# Fitting a minibinder to a TonB C-terminal domain

How do you cover a surface that is both greasy and charged? Our target, a TonB C-terminal domain-containing protein from Flavobacterium, presents strands where leucines and aromatic rings lie beside lysine and arginine, with helices nearby. A binder has to shield the hydrocarbon from water without leaving buried polar groups short of partners.

Here is the target: MKNFLLLVVLFFAIQLGYGQEKTTHPNQNSLYNSAGIDVKPDFPGGIKEFHKYIAKNYITPREAKEIKGKVYVTFVVEIDGTLTNIKVLRDIGFGTGKEAIRVLEQSPKWIPGQKKGMQVRTLFSLPISINGF

And here is our starting minibinder, 86 residues long: DLDDENYSYLIAEANVDGYTYRVYLTKNGLELEITKGDEVIIIQQYDDKPKDVAYVDGKEYTNKEGEKIIDLIFDLIDINEEELLQ

This is the structural model for those sequences.
Amino acid sequence: MKNFLLLVVLFFAIQLGYGQEKTTHPNQNSLYNSAGIDVKPDFPGGIKEFHKYIAKNYITPREAKEIKGKVYVTFVVEIDGTLTNIKVLRDIGFGTGKEAIRVLEQSPKWIPGQKKGMQVRTLFSLPISINGF
Amino acid sequence: DLDDENYSYLIAEANVDGYTYRVYLTKNGLELEITKGDEVIIIQQYDDKPKDVAYVDGKEYTNKEGEKIIDLIFDLIDINEEELLQ
């Protein structure tokens, strides 16, 4: 993976050697990204319990049962631990993204992230592995 | 919430060989910013475009080329998930 990333970056860096500023930043709300906080949000009992929750509750769509891959999601972990604004960034088709949304909507409350000792709303993203991937 | 504003939320970051990679969630899709010194490359995937379509500094890439570019965005998200597991 690191070698592939380096090859792609070198290819594009050689072709496009100019600066471009991205100026849009979230400055109108208290929502934090996962990289800018001191304690990341977490599923109760940690990542192992999250995998068990998915394994127990995710119903793989029939057309996807022979396909291995990941469904990538983002969501807001609210201060009360609920998940909001659940969005599928990528799926493997056949309703795998819809099922990920359903399962996350039924999730137990998460442990919210913290910044300077205070619980904060955090935008969180993660892959969900399908069929052992 | 995310639907009400022009926003840019960092969701993944990596530093490799002097390059800084930042994946942002925006109102219109995903954006990957790659920087080294004064050099900046902006890669975009838009919610209203097919999933194999990427833009690199505004130039459209499709099919296998677009797919490879978008895979880079998701490889960065995978790296962050691996760091959480460790």

Nothing here is measured; every structure and outcome is a computed prediction. Each design is made from the best so far, which we call the reference, and compared with it. Mutations are always in the binder.

## 1. S8Y

We begin with S8Y, which ranks about the same as the start. Ser8, in a binder loop, grazes target Lys22. The larger tyrosine rests against target His25 in a shifted pose, but that contact brings no evident gain, so serine stays.

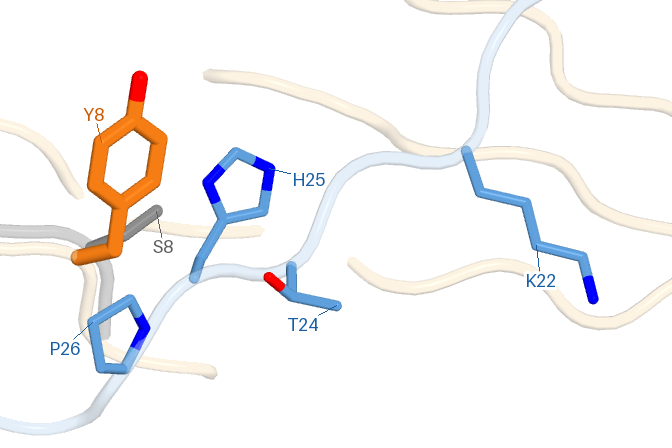
S8Y, with the old side chain gray, the new one orange, and target Lys22, Thr24, His25 and Pro26 blue. Dashes in these pictures mark polar contacts in a single prediction; a bond that most other predictions lack is treated as absent in the text.

## 2. E13M

E13M leaves the ranking essentially unchanged. On the binder's first strand, Glu13 brushes target Ala35, whereas methionine finds no lasting partner. The pose moves, and binder Leu72 loses target Leu5. We keep the reference.

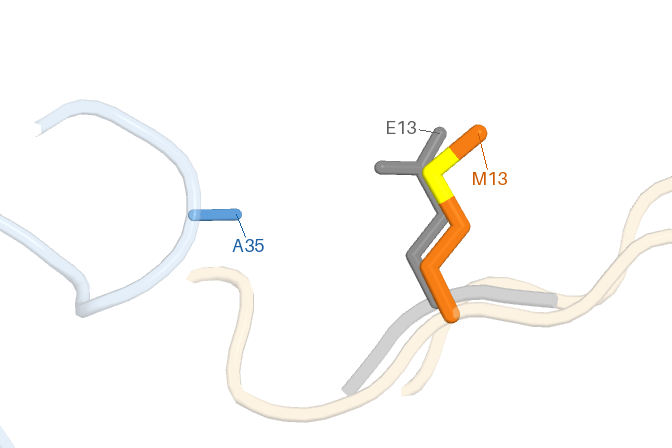
E13M beside target Ala35.

## 3. L10E

L10E is predicted to bind better and becomes the reference. On the first strand, leucine and glutamate both lie against target Asn33 and Ala35, so the contacts don't explain the gain. Perhaps a polar side chain better suits this partly polar patch.

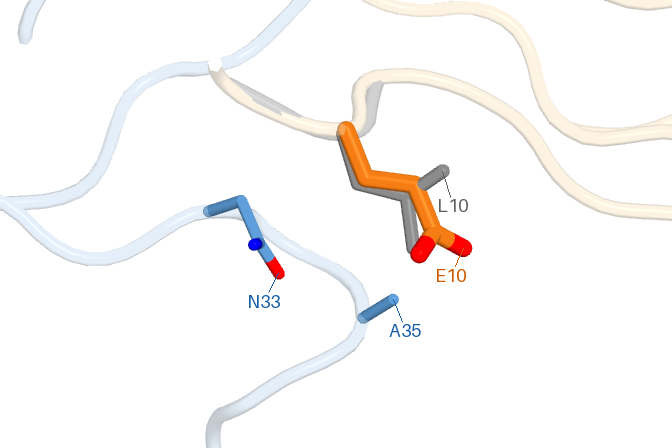
L10E with target Asn33 and Ala35.

## 4. S8M

With S8M, predicted binding is about the same. The loop gives up its faint touch on target Lys22, and methionine makes no stable contact in return. The mutation is not kept.

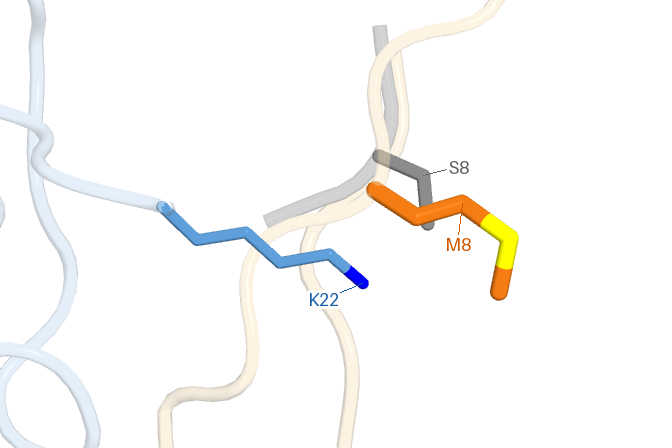
S8M near target Lys22.

## 5. D17M

D17M ranks worse, and we set it aside. Binder Asp17, in a loop, only skims target Leu6; methionine holds on to nothing. The pose shifts, bringing binder Glu81 against target Leu126. These contacts offer no clear cause, though aspartate may help shape the loop.

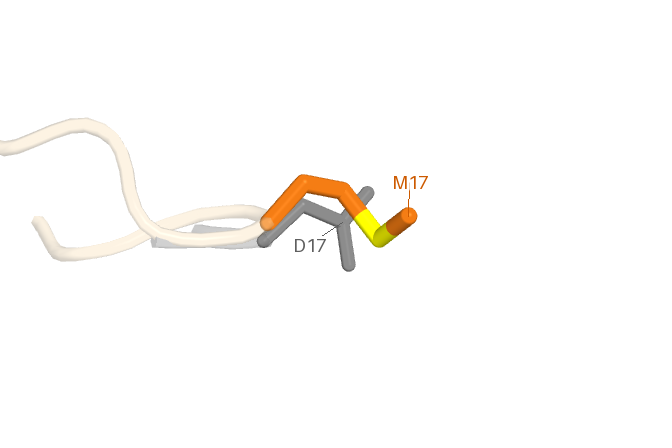
D17M, with the old binder overlaid on the new pose and no target residue near enough to draw.

## 6. E81Y

E81Y is predicted to bind far more tightly, and we carry it forward. On the binder's helix, Glu81 meets target Pro127. Tyrosine spreads across target Ile47, His51, Leu126 and Pro127, and hydrogen-bonds to His51. As the pose adjusts, binder Ile77 also reaches target Leu126.

Why might that help? The ring probably covers hydrophobic surface between a target helix and strand, while the hydroxyl gives the histidine a polar partner.

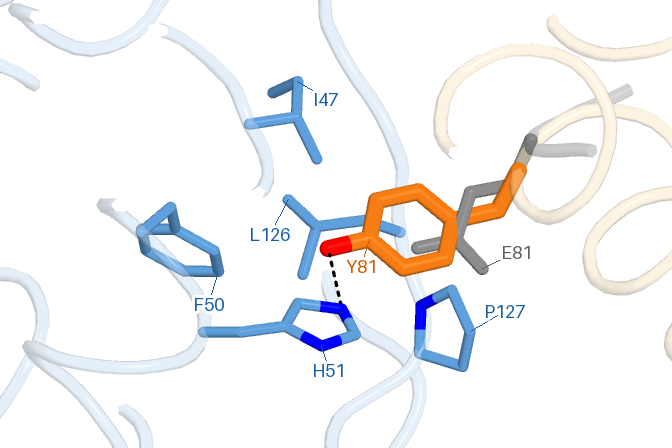
E81Y among target Ile47, Phe50, His51, Leu126 and Pro127.

## 7. L2E/D57N/E67K

L2E/D57N/E67K is a far poorer predicted binder and is dropped. In the reference, binder Leu2 reaches from a loop to target Leu31, Val76 and Asn85. Binder Asp57 has no steady partner, and binder Glu67 grazes target Arg90. The variant cannot be placed reliably. Charge on a greasy patch could be responsible, as could lysine near arginine, but we cannot separate them.

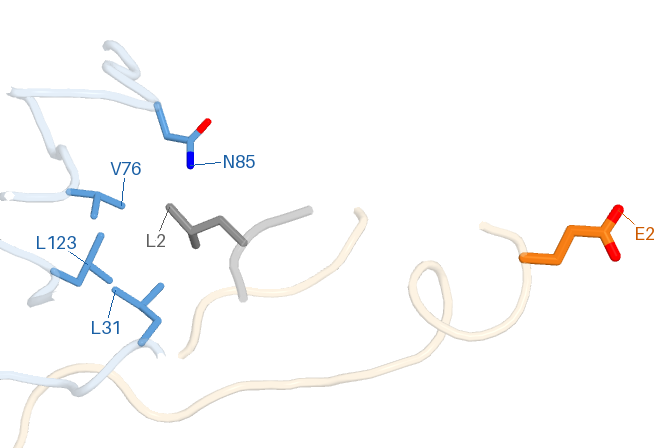
L2E overlaid on the reference pose, with target Leu31, Val76, Asn85 and Leu123.

## 8. F74E

Predicted binding is far weaker with F74E, so phenylalanine stays. From the binder's helix, Phe74 lies against target Tyr72, Leu89 and Arg90. Glutamate could in principle pair with that arginine, yet no dependable pose emerges. Losing the ring's broad nonpolar face is the likely cost.

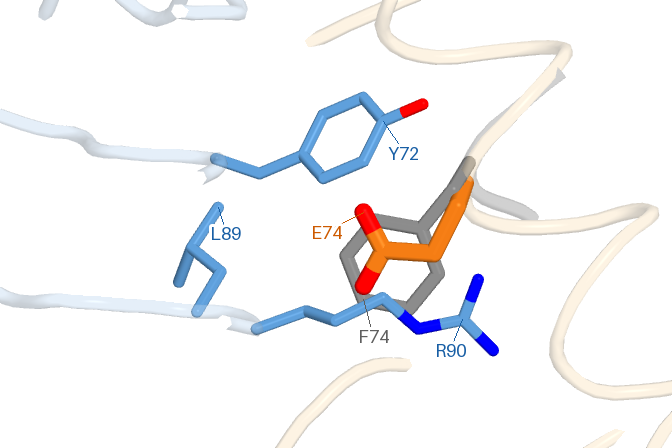
F74E on the reference pose, with target Tyr72, Leu89 and Arg90.

## 9. F74W

F74W ranks about level with the reference, which we retain. Despite a shift in pose, tryptophan covers the same target residues, Tyr72, Leu89 and Arg90. The patch seems to accept a larger ring without rewarding it.

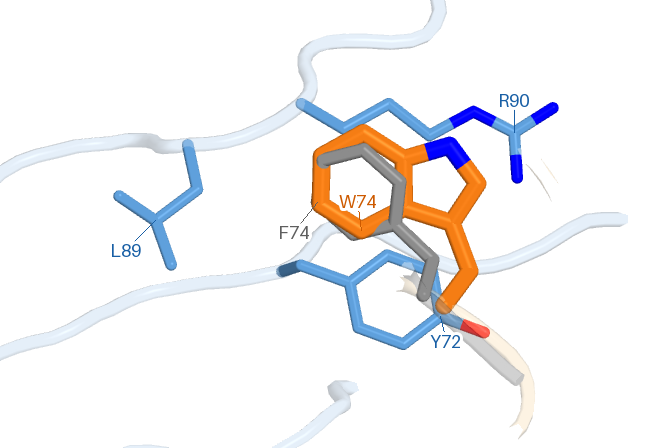
F74W against target Tyr72, Leu89 and Arg90.

## 10. L2T/D78E/L85D

L2T/D78E/L85D ranks far worse and is discarded. Binder Thr2 loses the leucine's packing. On the helix, Glu78 keeps the aspartate's salt bridge to target Lys70 and meets Pro127, but gives up both packing and a hydrogen bond with target Tyr72. Where binder Leu85 rests on target Ile47 and His51, aspartate merely brushes Ile47 and Lys48.

The pose shifts, and binder Leu30 and Ile77 lose target Leu89 and Leu126, respectively, although binder Leu84 gains target Lys40. Any of the mutations might contribute.

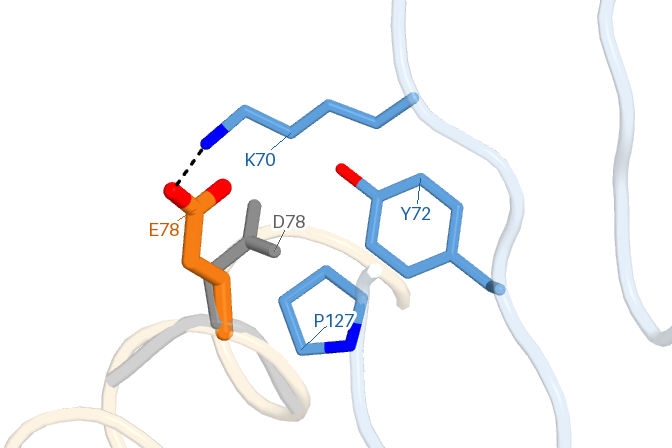
D78E with target Lys70, Tyr72 and Pro127, the old binder overlaid on the new pose.

## 11. Y81D

Y81D is predicted to bind far more weakly. Aspartate still hydrogen-bonds to target His51 and touches Pro127, but the packing against Ile47, His51 and Leu126 is gone. In the shifted pose, binder Glu10 gains target Ala35, and binder Ile11 gains a backbone hydrogen bond to target Ser125. Apparently these cannot replace the ring, so we keep tyrosine.

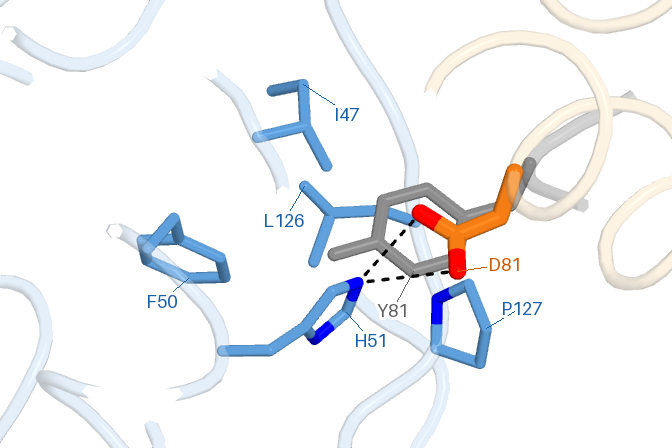
Y81D among target Ile47, Phe50, His51, Leu126 and Pro127.

## 12. Y81F

Y81F ranks far worse, and the reference stands. Phenylalanine preserves the ring but has no hydroxyl to offer target His51, and the variant has no trustworthy pose. Put this beside Y81D, and we can infer that the position needs both the ring and the polar tip.

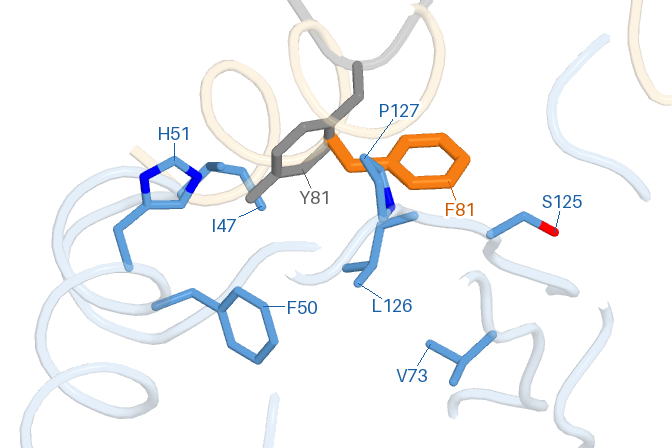
Y81F on the reference pose, with target residues including Ile47, His51, Leu126 and Pro127.

## 13. Y9R/L25I/E67K

For Y9R/L25I/E67K, predicted binding is far weaker, and nothing is kept. Tyr9, on the binder's first strand, normally covers target Leu31 and Leu123. Binder Leu25 lightly touches the target's strands, and binder Glu67 skims target Arg90. With no reliable new pose, we can only suspect that arginine suits those leucines poorly. E67K, shared with design 7, is also a suspect.

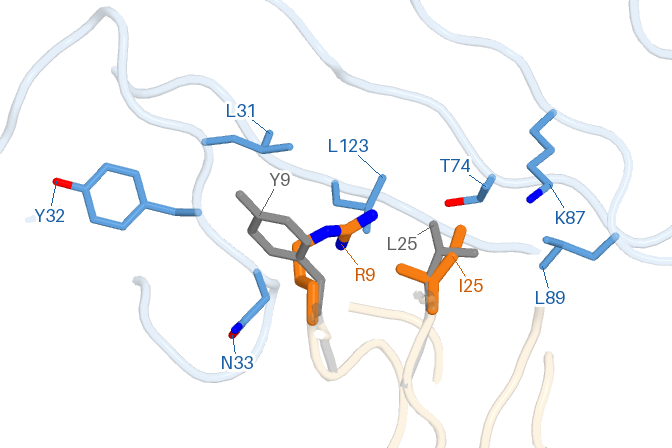
Y9R/L25I on the reference pose, with target residues including Leu31, Thr74, Leu89 and Leu123.

## 14. D1F/I11V/F74V

D1F/I11V/F74V is predicted to bind far worse, so we leave it behind. It removes the charge that pairs binder Asp1 with target Arg121, shortens binder Ile11 where it meets target Leu123 and Ser125, and takes away the ring beside target Tyr72. No convincing pose results, and we cannot apportion the blame.

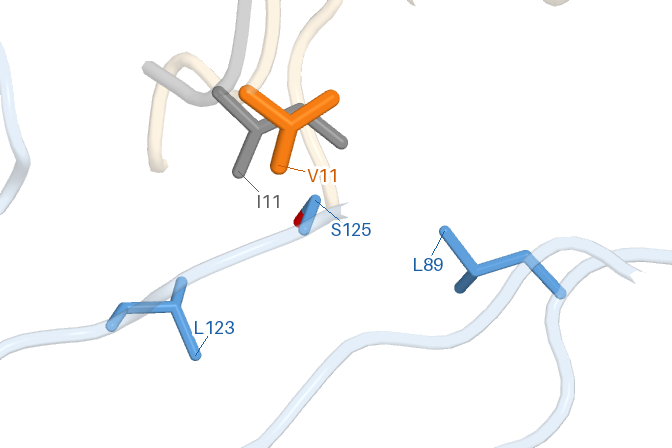
I11V on the reference pose, with target Leu89, Leu123 and Ser125.

## 15. L2M

L2M makes little difference to the ranking, and leucine stays. Methionine retains target Leu31 while trading Val76 and Asn85 for Leu123. Either hydrophobic side chain appears to serve this loop.

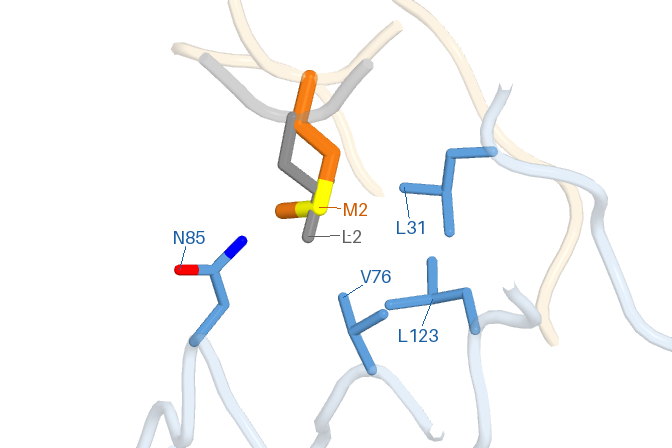
L2M with target Leu31, Val76, Asn85 and Leu123, the old binder overlaid on the new pose.

## 16. S8M/L76V/N80Q

S8M/L76V/N80Q is a better predicted binder and takes over as the reference. None of the old side chains steadily contacts the target. Now binder Met8 grazes target Asn33; on the helix, Gln80 brushes target Ser125 and Val76 has no steady partner.

Look elsewhere, though. The pose shifts, and target Ser125 gains a backbone hydrogen bond with binder Ile11 and packing from binder Ile77, while binder Leu30 leaves target Leu89. The benefit may come from this reseating. S8M alone is neutral in an earlier background, and no single mutation can take the credit.

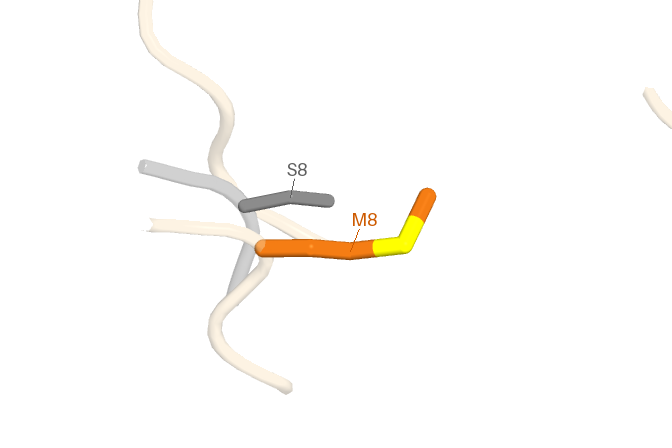
S8M, with no target residue close enough to draw.

## 17. I70F/F74D/L84Y

I70F/F74D/L84Y ranks worse and is not adopted. Along the binder's helix, Phe70 turns a glancing contact with target Arg90 into packing. Binder Asp74 forms a salt bridge to that arginine and keeps target Tyr72, but loses Leu89. Binder Tyr84 retains target Ile47, adds Lys40 and Phe124, and hydrogen-bonds to Asp42 and the backbone of Pro41.

The shifted pose adds contacts from the binder's strands, but binder Ile11, Leu25 and Asp78 stop packing against target Ser125, Leu123 and Lys70, respectively. Those losses and the missing ring may outweigh the additions.

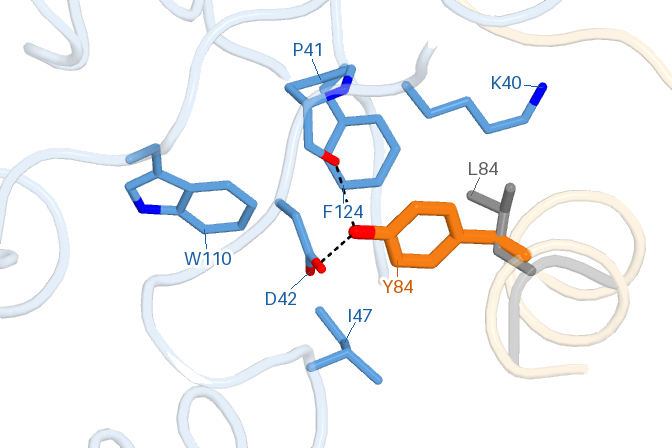
L84Y with target residues including Lys40, Pro41, Asp42 and Phe124, the old binder overlaid on the new pose.

## 18. A12S/F74W/D78L

Predicted binding is weaker with A12S/F74W/D78L, so the reference holds. Binder Ser12 skims target Ser125 as alanine does, and binder Trp74 keeps the phenylalanine's partners. Binder Leu78 touches target Lys70 but forfeits the salt bridge and the contacts with Tyr72. As the pose moves, binder Leu25 loses target Leu123, and binder Asp71 loses its salt bridge to target Arg90. D78L is a plausible cause, though it is not isolated here.

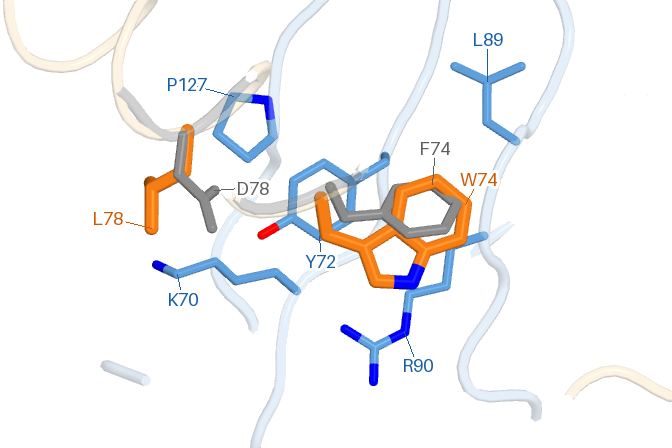
F74W/D78L with target Lys70, Tyr72, Leu89, Arg90 and Pro127, the old binder overlaid on the new pose.

## 19. D78I

D78I is predicted to bind more weakly, and we keep aspartate. Isoleucine lies against target Lys70, Tyr72 and Pro127, and binder Leu85 gains a backbone hydrogen bond to target Lys48. But hydrocarbon can neither pair with Lys70's charge nor hydrogen-bond to Tyr72, which probably explains the decline.

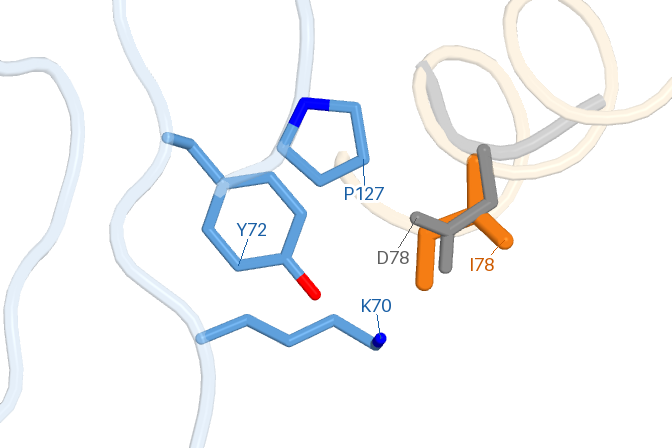
D78I with target Lys70, Tyr72 and Pro127.

## What this target wants

Our best overall is design 16, carrying S8M/L10E/L76V/N80Q/E81Y. It ranks far better than the start, and its interface is predicted with confidence.

Here is its sequence: DLDDENYMYEIAEANVDGYTYRVYLTKNGLELEITKGDEVIIIQQYDDKPKDVAYVDGKEYTNKEGEKIIDLIFDVIDIQYEELLQ

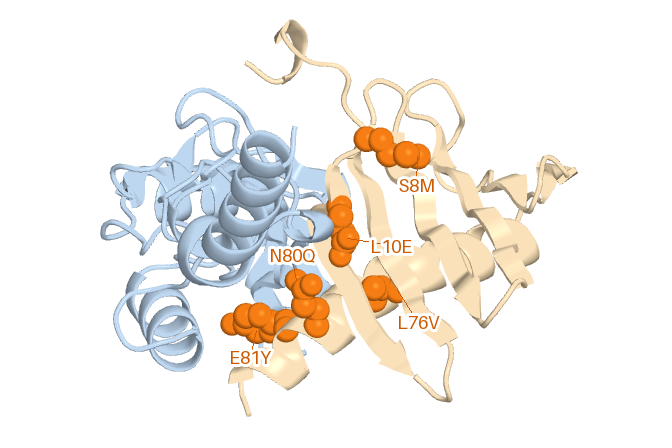
The final complex, with the target pale blue, the binder pale orange, and side chains that differ from the start as orange spheres.

So what do the predictions favor? On the binder's helix, they favor tyrosine at 81, covering target Ile47, Phe50, Leu126 and Pro127 while hydrogen-bonding to His51. At 74 they favor phenylalanine or tryptophan against target Tyr72, Leu89 and Arg90. At 78 they favor aspartate, which engages both target Lys70 and Tyr72.

Around these, binder Leu2, Tyr9, Ile11 and Leu25 cover the patch formed by target Leu31 and Leu123, and binder Leu84 and Leu85 cover target Ile47. Binder Asp1, Asp47 and Asp71 pair with target Arg121, Lys87 and Arg90, respectively. Most of these supporting roles are not tested singly. At binder position 10, glutamate is favored over leucine.

The predictions argue against an acid at 74, pure hydrocarbon at 78, and removing either the ring or the hydroxyl at 81. They favor a binder that covers the greasy patches while still giving the neighboring polar groups their partners.